Substitutions in a minibinder against a Cyanophyceae DUF2808 domain-containing protein

The binder covered a strand edge on its target, a DUF2808 domain-containing protein from Cyanophyceae, together with a neighbouring hydrophobic patch and two arginines. All structures and outcomes here were computed rather than measured, with each change in binding inferred from a model's assessment of the predicted interface.

Target sequence: MRAGKCSQELGLARRGMRLALAVLVMGSLGSLVMPHSAEAQSGLVITGSEGVPVLSYRLDFGGVRSRLDRYRLTIPPQNVAVAEVQINGDRNFDGRIDPESVRLEVEGRPVELDQVYWNEEFRSLEVVARQPIAAGQEIRLVLSNVRNPSSAGIYRVEARVRGTEPNPLFRNVGNWLITIEDPERIGF

Starting binder, 65 residues: SIYDVAKEIAKSLAQLFEALGVPPAQAAAKVPIDYYDDDDDDYEKYILYLLLNSDGEYEFYLKKQ

Computed backbone of the complex, before any changes:
Amino acid sequence: MRAGKCSQELGLARRGMRLALAVLVMGSLGSLVMPHSAEAQSGLVITGSEGVPVLSYRLDFGGVRSRLDRYRLTIPPQNVAVAEVQINGDRNFDGRIDPESVRLEVEGRPVELDQVYWNEEFRSLEVVARQPIAAGQEIRLVLSNVRNPSSAGIYRVEARVRGTEPNPLFRNVGNWLITIEDPERIGF
Amino acid sequence: SIYDVAKEIAKSLAQLFEALGVPPAQAAAKVPIDYYDDDDDDYEKYILYLLLNSDGEYEFYLKKQ
Repeated sequence: MRAGKCSQELGLARRGMRLALAVLVMGSLGSLVMPHSAEAQSGLVITGSEGVPVLSYRLDFGGVRSRLDRYRLTIPPQNVAVAEVQINGDRNFDGRIDPESVRLEVEGRPVELDQVYWNEEFRSLEVVARQPIAAGQEIRLVLSNVRNPSSAGIYRVEARVRGTEPNPLFRNVGNWLITIEDPERIGF
Repeated sequence: SIYDVAKEIAKSLAQLFEALGVPPAQAAAKVPIDYYDDDDDDYEKYILYLLLNSDGEYEFYLKKQ
């Protein structure tokens, strides 16, 4: 016999971090234009991600759409030394990454980099450490001078690492779910 | 399971977004969940993330606090 209690708070966590109930009313106007028969629900596809963690991050300037920001993306300690970090951005991310403003940090100290590769078409960033980062250390990927995307929402950024084990492959270590806000919704 | 609960909440939110005609980039949510399991005799806190991807499919993610 298993019973789960749920507390569902729709306020603070809705629609790209918009404030609560007041925001809901303003976001609903479009639905009246295209009503559906929802009884079958066969056209609605929902998938879940089991076993892949949601990673911690911080946006230094509030994650405001279309503005410059600094992303601090946390990669949890790995069980092997880390030679390379790769991130794969959301296809909806129409912002801009500055590859010359990329750093890796461990315990607040910069990690010397060998190479940084940015592929704008695939939104892929590859960061090669000059020397492997020791196992068990938390890594911070710092992206300065980032232009936030033009729309508020949640943007998925996949984190992968390549270790130093024999025949190393990139391994997905989690996702950052980056919230971008509409400037009209940031409380003043 | 907590994933079953999260999936049902995600379905309800996705249906609401579709019914309201929310623009795709705004079809997203963060929902805090307090989960009590009598077997554990403890409350666990999660955040449910919901987003609409570029293929027009909803994805949900669950983060334990």

In the starting model, the binder's third strand paired with the target's edge, Y58 and F60 making backbone hydrogen bonds with target V45, T47 and S49. Binder A28, K30 and L51 gathered around target I154, while binder D55 and E59 formed salt bridges with target R91 and R156, respectively. Each round was compared with the template, meaning the best design up to that point. Below, residues belong to the binder unless labelled as the target's.

1. Computationally, the binder carrying Y3H+I33T+E59Q bound comparably to the template. In the first helix, histidine lay against target E50 as tyrosine had, and T33 in the first strand reached target M17. Neutral Q59 gave up the salt bridge to target R156, and Y61 lost its hydrogen bond to that arginine. New packing, including Y49 against target I154, may have compensated. Nothing was kept.

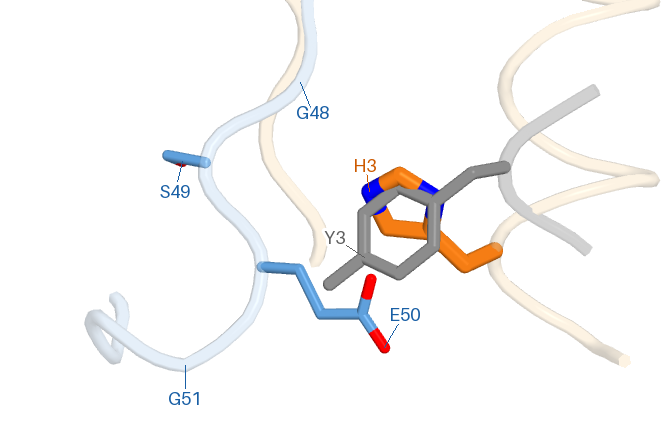
Y3H beside target G48, S49, E50 and G51, with the old side chain gray, the new one orange and target residues blue. Only one of the repeated predictions is pictured each time, with dashes for its possible hydrogen bonds; the text goes by what most predictions agree on, which may be fewer bonds.

2. Scoring Q15L+A19K+G21V suggested essentially unchanged binding. Position 15 in the first helix exchanged a hydrogen bond to target Q41 for hydrophobic contact with target L44, plausibly an even trade. Positions 19 and 21 had no lasting contact before or after. The template stayed.

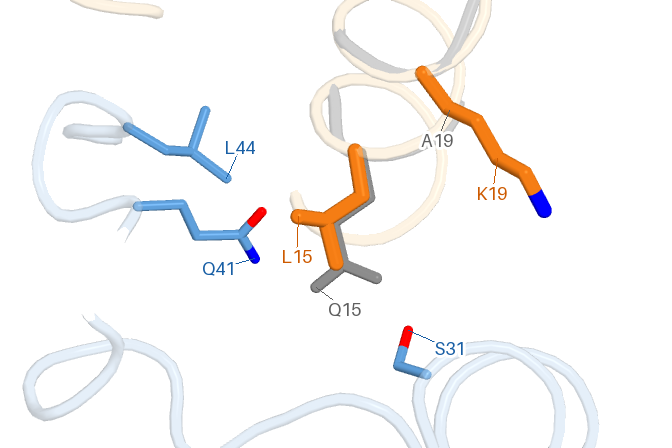
Q15L+A19K near target S31, Q41 and L44, with the old binder overlaid on the new pose.

3. With A10W+K30F+L62V made, binding was predicted to be poorer. Previously, K30 had rested on target I154, while A10 and L62 had only grazed target I46 and V54. The variant could not be placed reliably, so no new contacts were available to explain the loss, and it was dropped.

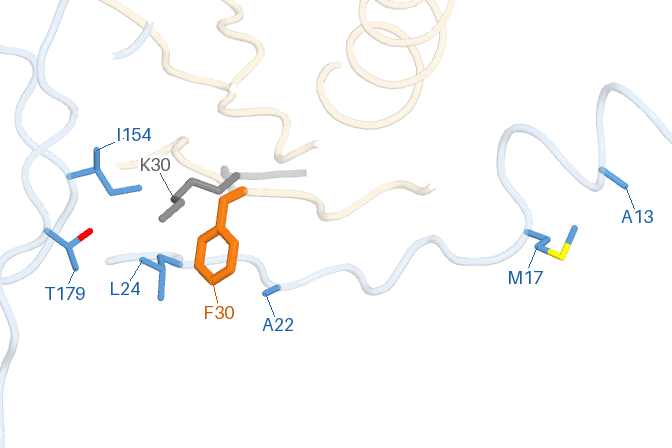
K30F with target residues including M17, I154 and T179.

4. Under K11L+D34Y, the predicted affinity hardly moved. Leucine in the first helix preserved the lysine's contact with target I46 and added target L44, while Y34 in the first strand only brushed target A20. The extra hydrophobic contact brought no evident net benefit, and neither substitution was kept.

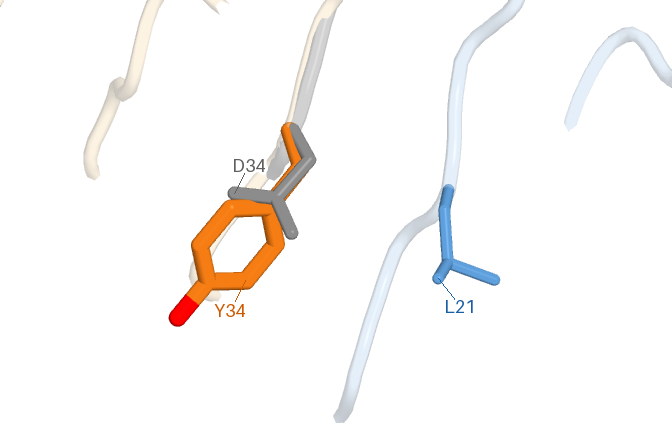
D34Y near target L21, with the old binder overlaid on the new pose.

5. Swapping in A25T+D39W+K63I left a weaker predicted binder. Loop residue 25, formerly just within reach of target A152 and G153, now leaned on target N92 as the pose shifted. W39 found no stable partner, and I63 met target V54 as lysine had. A branched residue at 25 or an unpartnered tryptophan may have been costly, and the set was discarded.

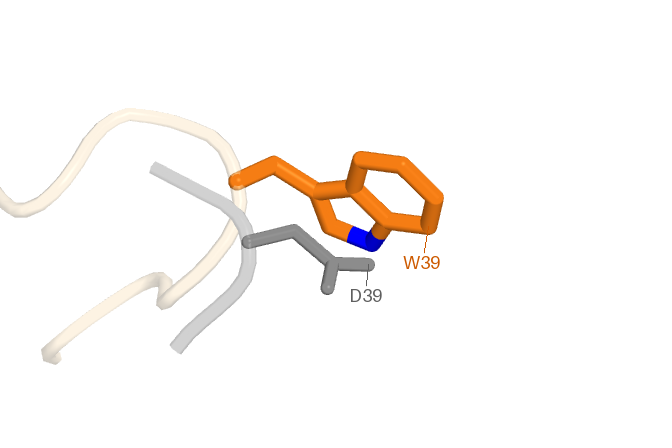
D39W, with the old binder overlaid on the new pose and no target residue close enough to draw.

6. For A25G+D34Y, the direction of predicted binding was upward. The backbone of G25 hydrogen-bonded to target N92, and S54, in another loop, gained backbone and side-chain hydrogen bonds to target D90. Y34, like the aspartate before it, held no steady contact. Since D34Y had also appeared in neutral round 4, glycine was the likelier cause, perhaps letting the loop settle by removing a methyl group. Both substitutions entered the template.

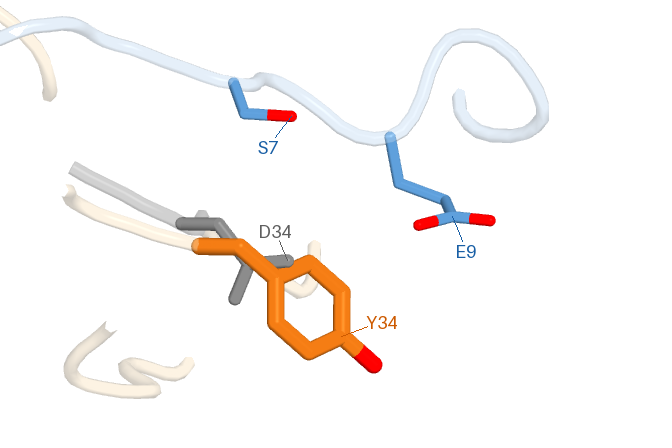
D34Y with target S7 and E9.

7. Computationally, the binder carrying K11L+S12A+A28N compared unfavorably with the template. L11 again spanned target L44 and I46, position 12 stayed out of the interface, and loop residue N28 added target G153 to its contact with target I154. However, S54 lost its hydrogen bonds to target D90, which may have outweighed the added packing. The template was retained.

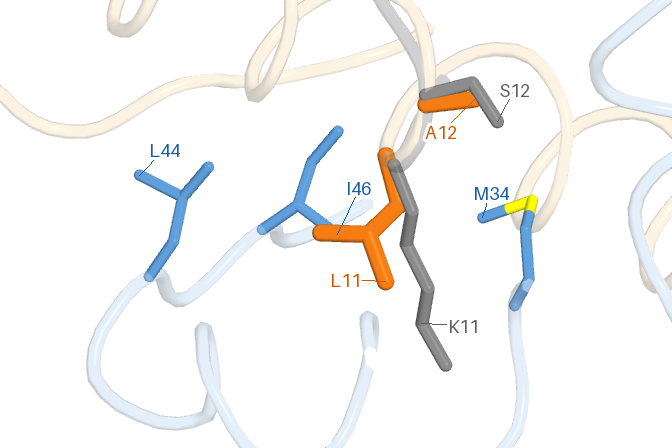
K11L+S12A near target M34, L44 and I46, with the old binder overlaid on the new pose.

8. Scoring K11L+V22L+K63V suggested better binding. The substituted side chains explained little: L11 only skimmed the target where lysine had packed, position 22 remained without a partner, and V63 kept the contact with target V54. In the shifted pose, G25 formed a backbone hydrogen bond with target I154, Q26 bonded to target S151 and V5 met target A20, although K30 left target I154. The gain may therefore have been indirect. All three were carried forward.

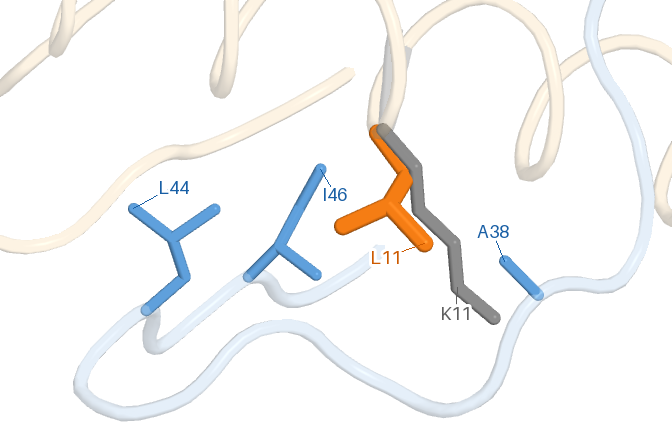
K11L near target A38, L44 and I46, with the old binder overlaid on the new pose.

9. Once A28N+L52R was made, binding was expected to be poorer. N28 hydrogen-bonded to the backbone of target I154, but G25 lost its own bond to that residue. In the second strand, R52 gave up leucine's faint contact with target N92, and the first helix lost packing on target Q41 and L44. The new bond apparently did not repay these losses, and the pair was dropped.

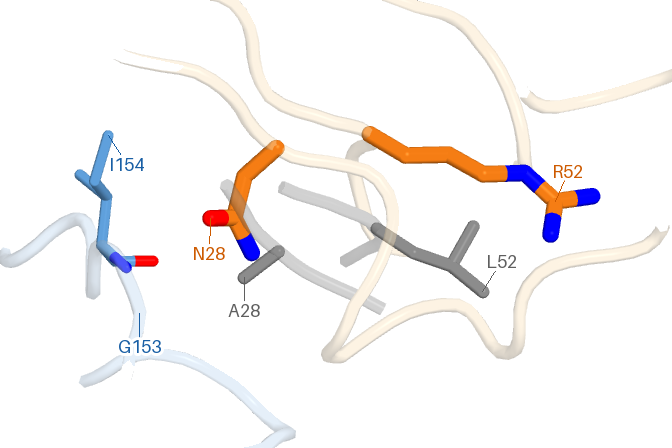
A28N+L52R with target G153 and I154.

10. Under A10V+E59R+F60Y, the predicted affinity fell sharply. V10 packed more fully against target I46, and Y60 preserved the strand pairing. R59 lay on target T47, having replaced the salt bridge partner of target R156 with a like charge. Because neutral glutamine had been tolerated in round 1, charge reversal was a plausible cause, though not an isolated one. None was kept.

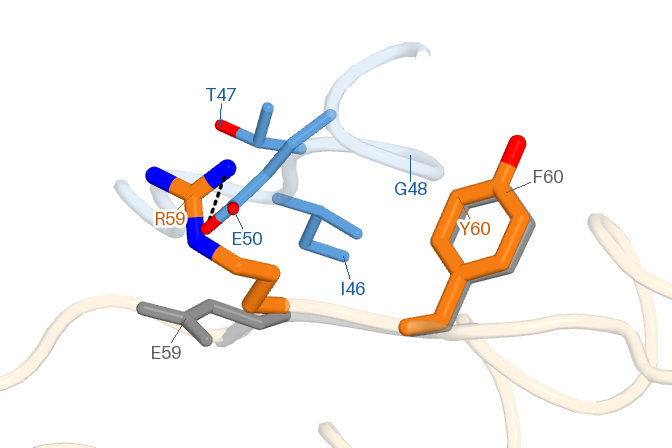
F60Y+E59R near target I46, T47, G48 and E50, with the old binder overlaid on the new pose.

11. Swapping in S54D+D55K+E57H gave a much weaker binder in the model. H57 still rested on target V45, but K55 lost the salt bridge to target R91, and D54 lost serine's hydrogen bonds to target D90 and N92. An acid near target D90 and a base near target R91 probably mismatched both charges. The template stood.

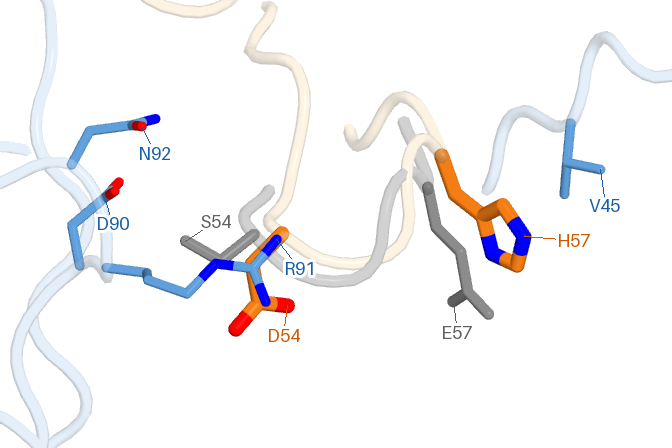
S54D+E57H with target V45, D90, R91 and N92.

12. For Y35I+D37E+S54R, the direction of predicted binding was steeply downward. R54 replaced serine's hydrogen bonds with a positive charge close to target R91. In the first strand, I35 lost tyrosine's packing on target R18 and A20, and E37 did not maintain the salt bridge to target R18. Either region could have contributed, and the set was rejected.

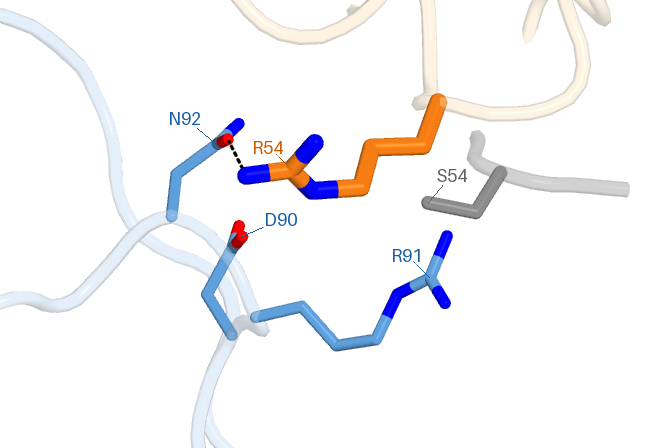
S54R with target D90, R91 and N92.

13. Computationally, the binder carrying V5T+L22V bound about as well as the template, which was retained. Polar T5 let go of target A20, while V22 picked up target L29 and K30 returned to target I154. The G25 and Q26 hydrogen bonds from round 8 disappeared, suggesting that they were replaceable.

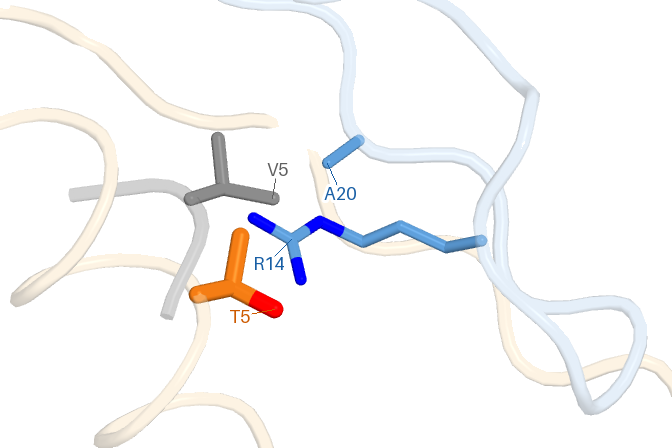
V5T with target R14 and A20.

14. Scoring G25A+P32L+E44K suggested poorer binding. Restoring alanine at 25 exchanged the backbone bond to target I154 for glancing contacts, and S54 lost its backbone bond to target D90, consistent with a preference for glycine at 25. L32 kept proline's backbone bond to target V23 but not its packing, and position 44 stayed clear of the target. Nothing was carried forward.

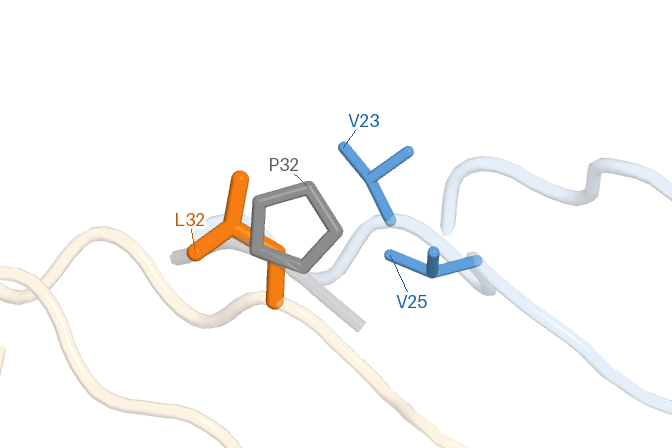
P32L with target V23 and V25.

15. With A29L+L50F made, binding was predicted to be far poorer. Both strand positions had only grazed the target, and enlarging them added nothing: L29 still brushed target I154, while F50 lost contact. The extra bulk may have disturbed the binder's own packing, but the contacts did not explain so large a drop. The pair was discarded.

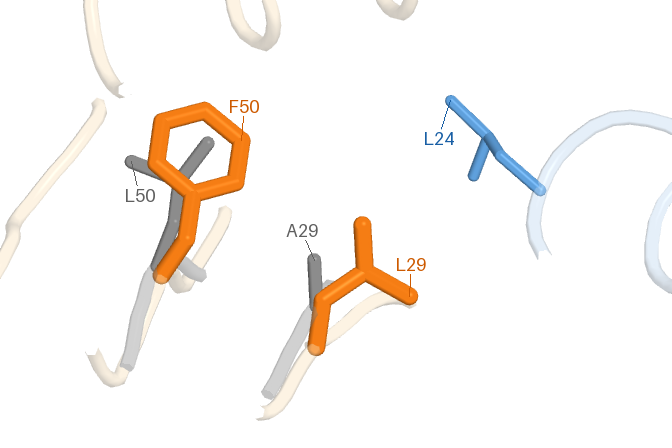
A29L+L50F near target L24, with the old binder overlaid on the new pose.

16. Under A28N+E44K+V63E, the predicted affinity moved upward. N28 and E63 kept their predecessors' contacts with target I154 and V54, and K44 remained uninvolved. As the pose shifted, K30 regained target I154 and hydrogen-bonded to target T179, and Q15 reached target L44, perhaps outweighing the loss of the G25 and Q26 bonds. A28N and E44K had each appeared in losing sets, and V63E was never tried alone, so none could be credited. All three joined the template.

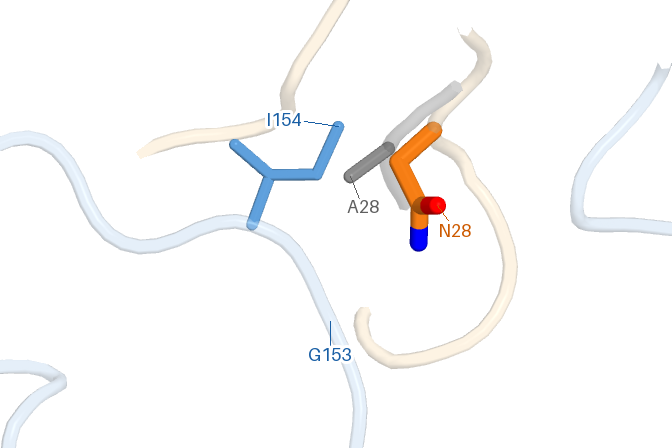
A28N with target G153 and I154.

17. Swapping in V5T+L22V+P32L left the binder weaker by prediction. These positions, none in steady contact on this template, gained only light touches on target L19, L29, A22 and V23. Meanwhile S54 lost its bonds to target D90, as in round 7, and E57 came off target V45, either of which could have mattered. The set was dropped.

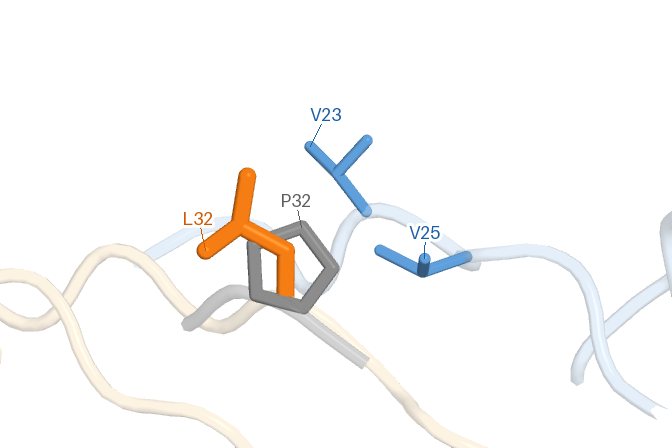
P32L with target V23 and V25.

The best design came from round 16 and was predicted to bind far better than the start, from which it differed by K11L+V22L+A25G+A28N+D34Y+E44K+K63E.

Final binder: SIYDVAKEIALSLAQLFEALGLPPGQANAKVPIYYYDDDDDDYKKYILYLLLNSDGEYEFYLEKQ

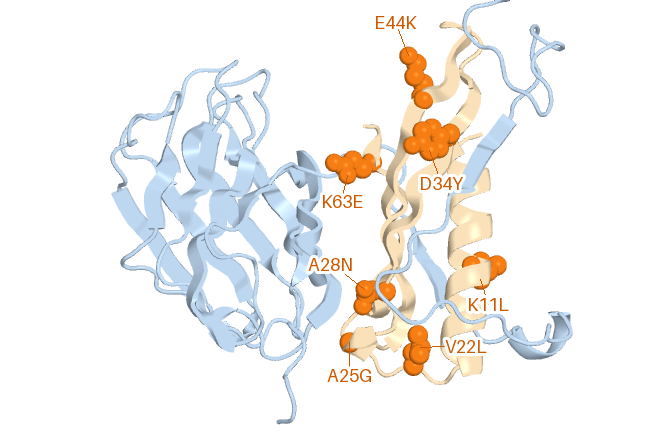
The whole final complex, with the target pale blue, the binder pale orange and side chains that differ from the start as orange spheres.

The predictions favored a binder that paired a strand with target V45 to T47 and laid aromatic side chains around it: Y58 and F60 over target I46, and Y49 and Y61 against target L177. Target I154 was covered by N28, K30 and hydrophobic L51, with the lysine also bonding to target T179. The favored polar arrangement was a small hydrogen-bonding serine at 54 beside target D90, with acids at 55 and 59 facing target R91 and R156. Glycine appeared to suit position 25, whereas position 63 reached target V54 with charged and hydrophobic side chains alike.

Although substitutions were always tested in groups, the predictions argued against positive charge at 55 or 59, either charge at 54, added bulk at 29 and 50, and leucine in place of P32.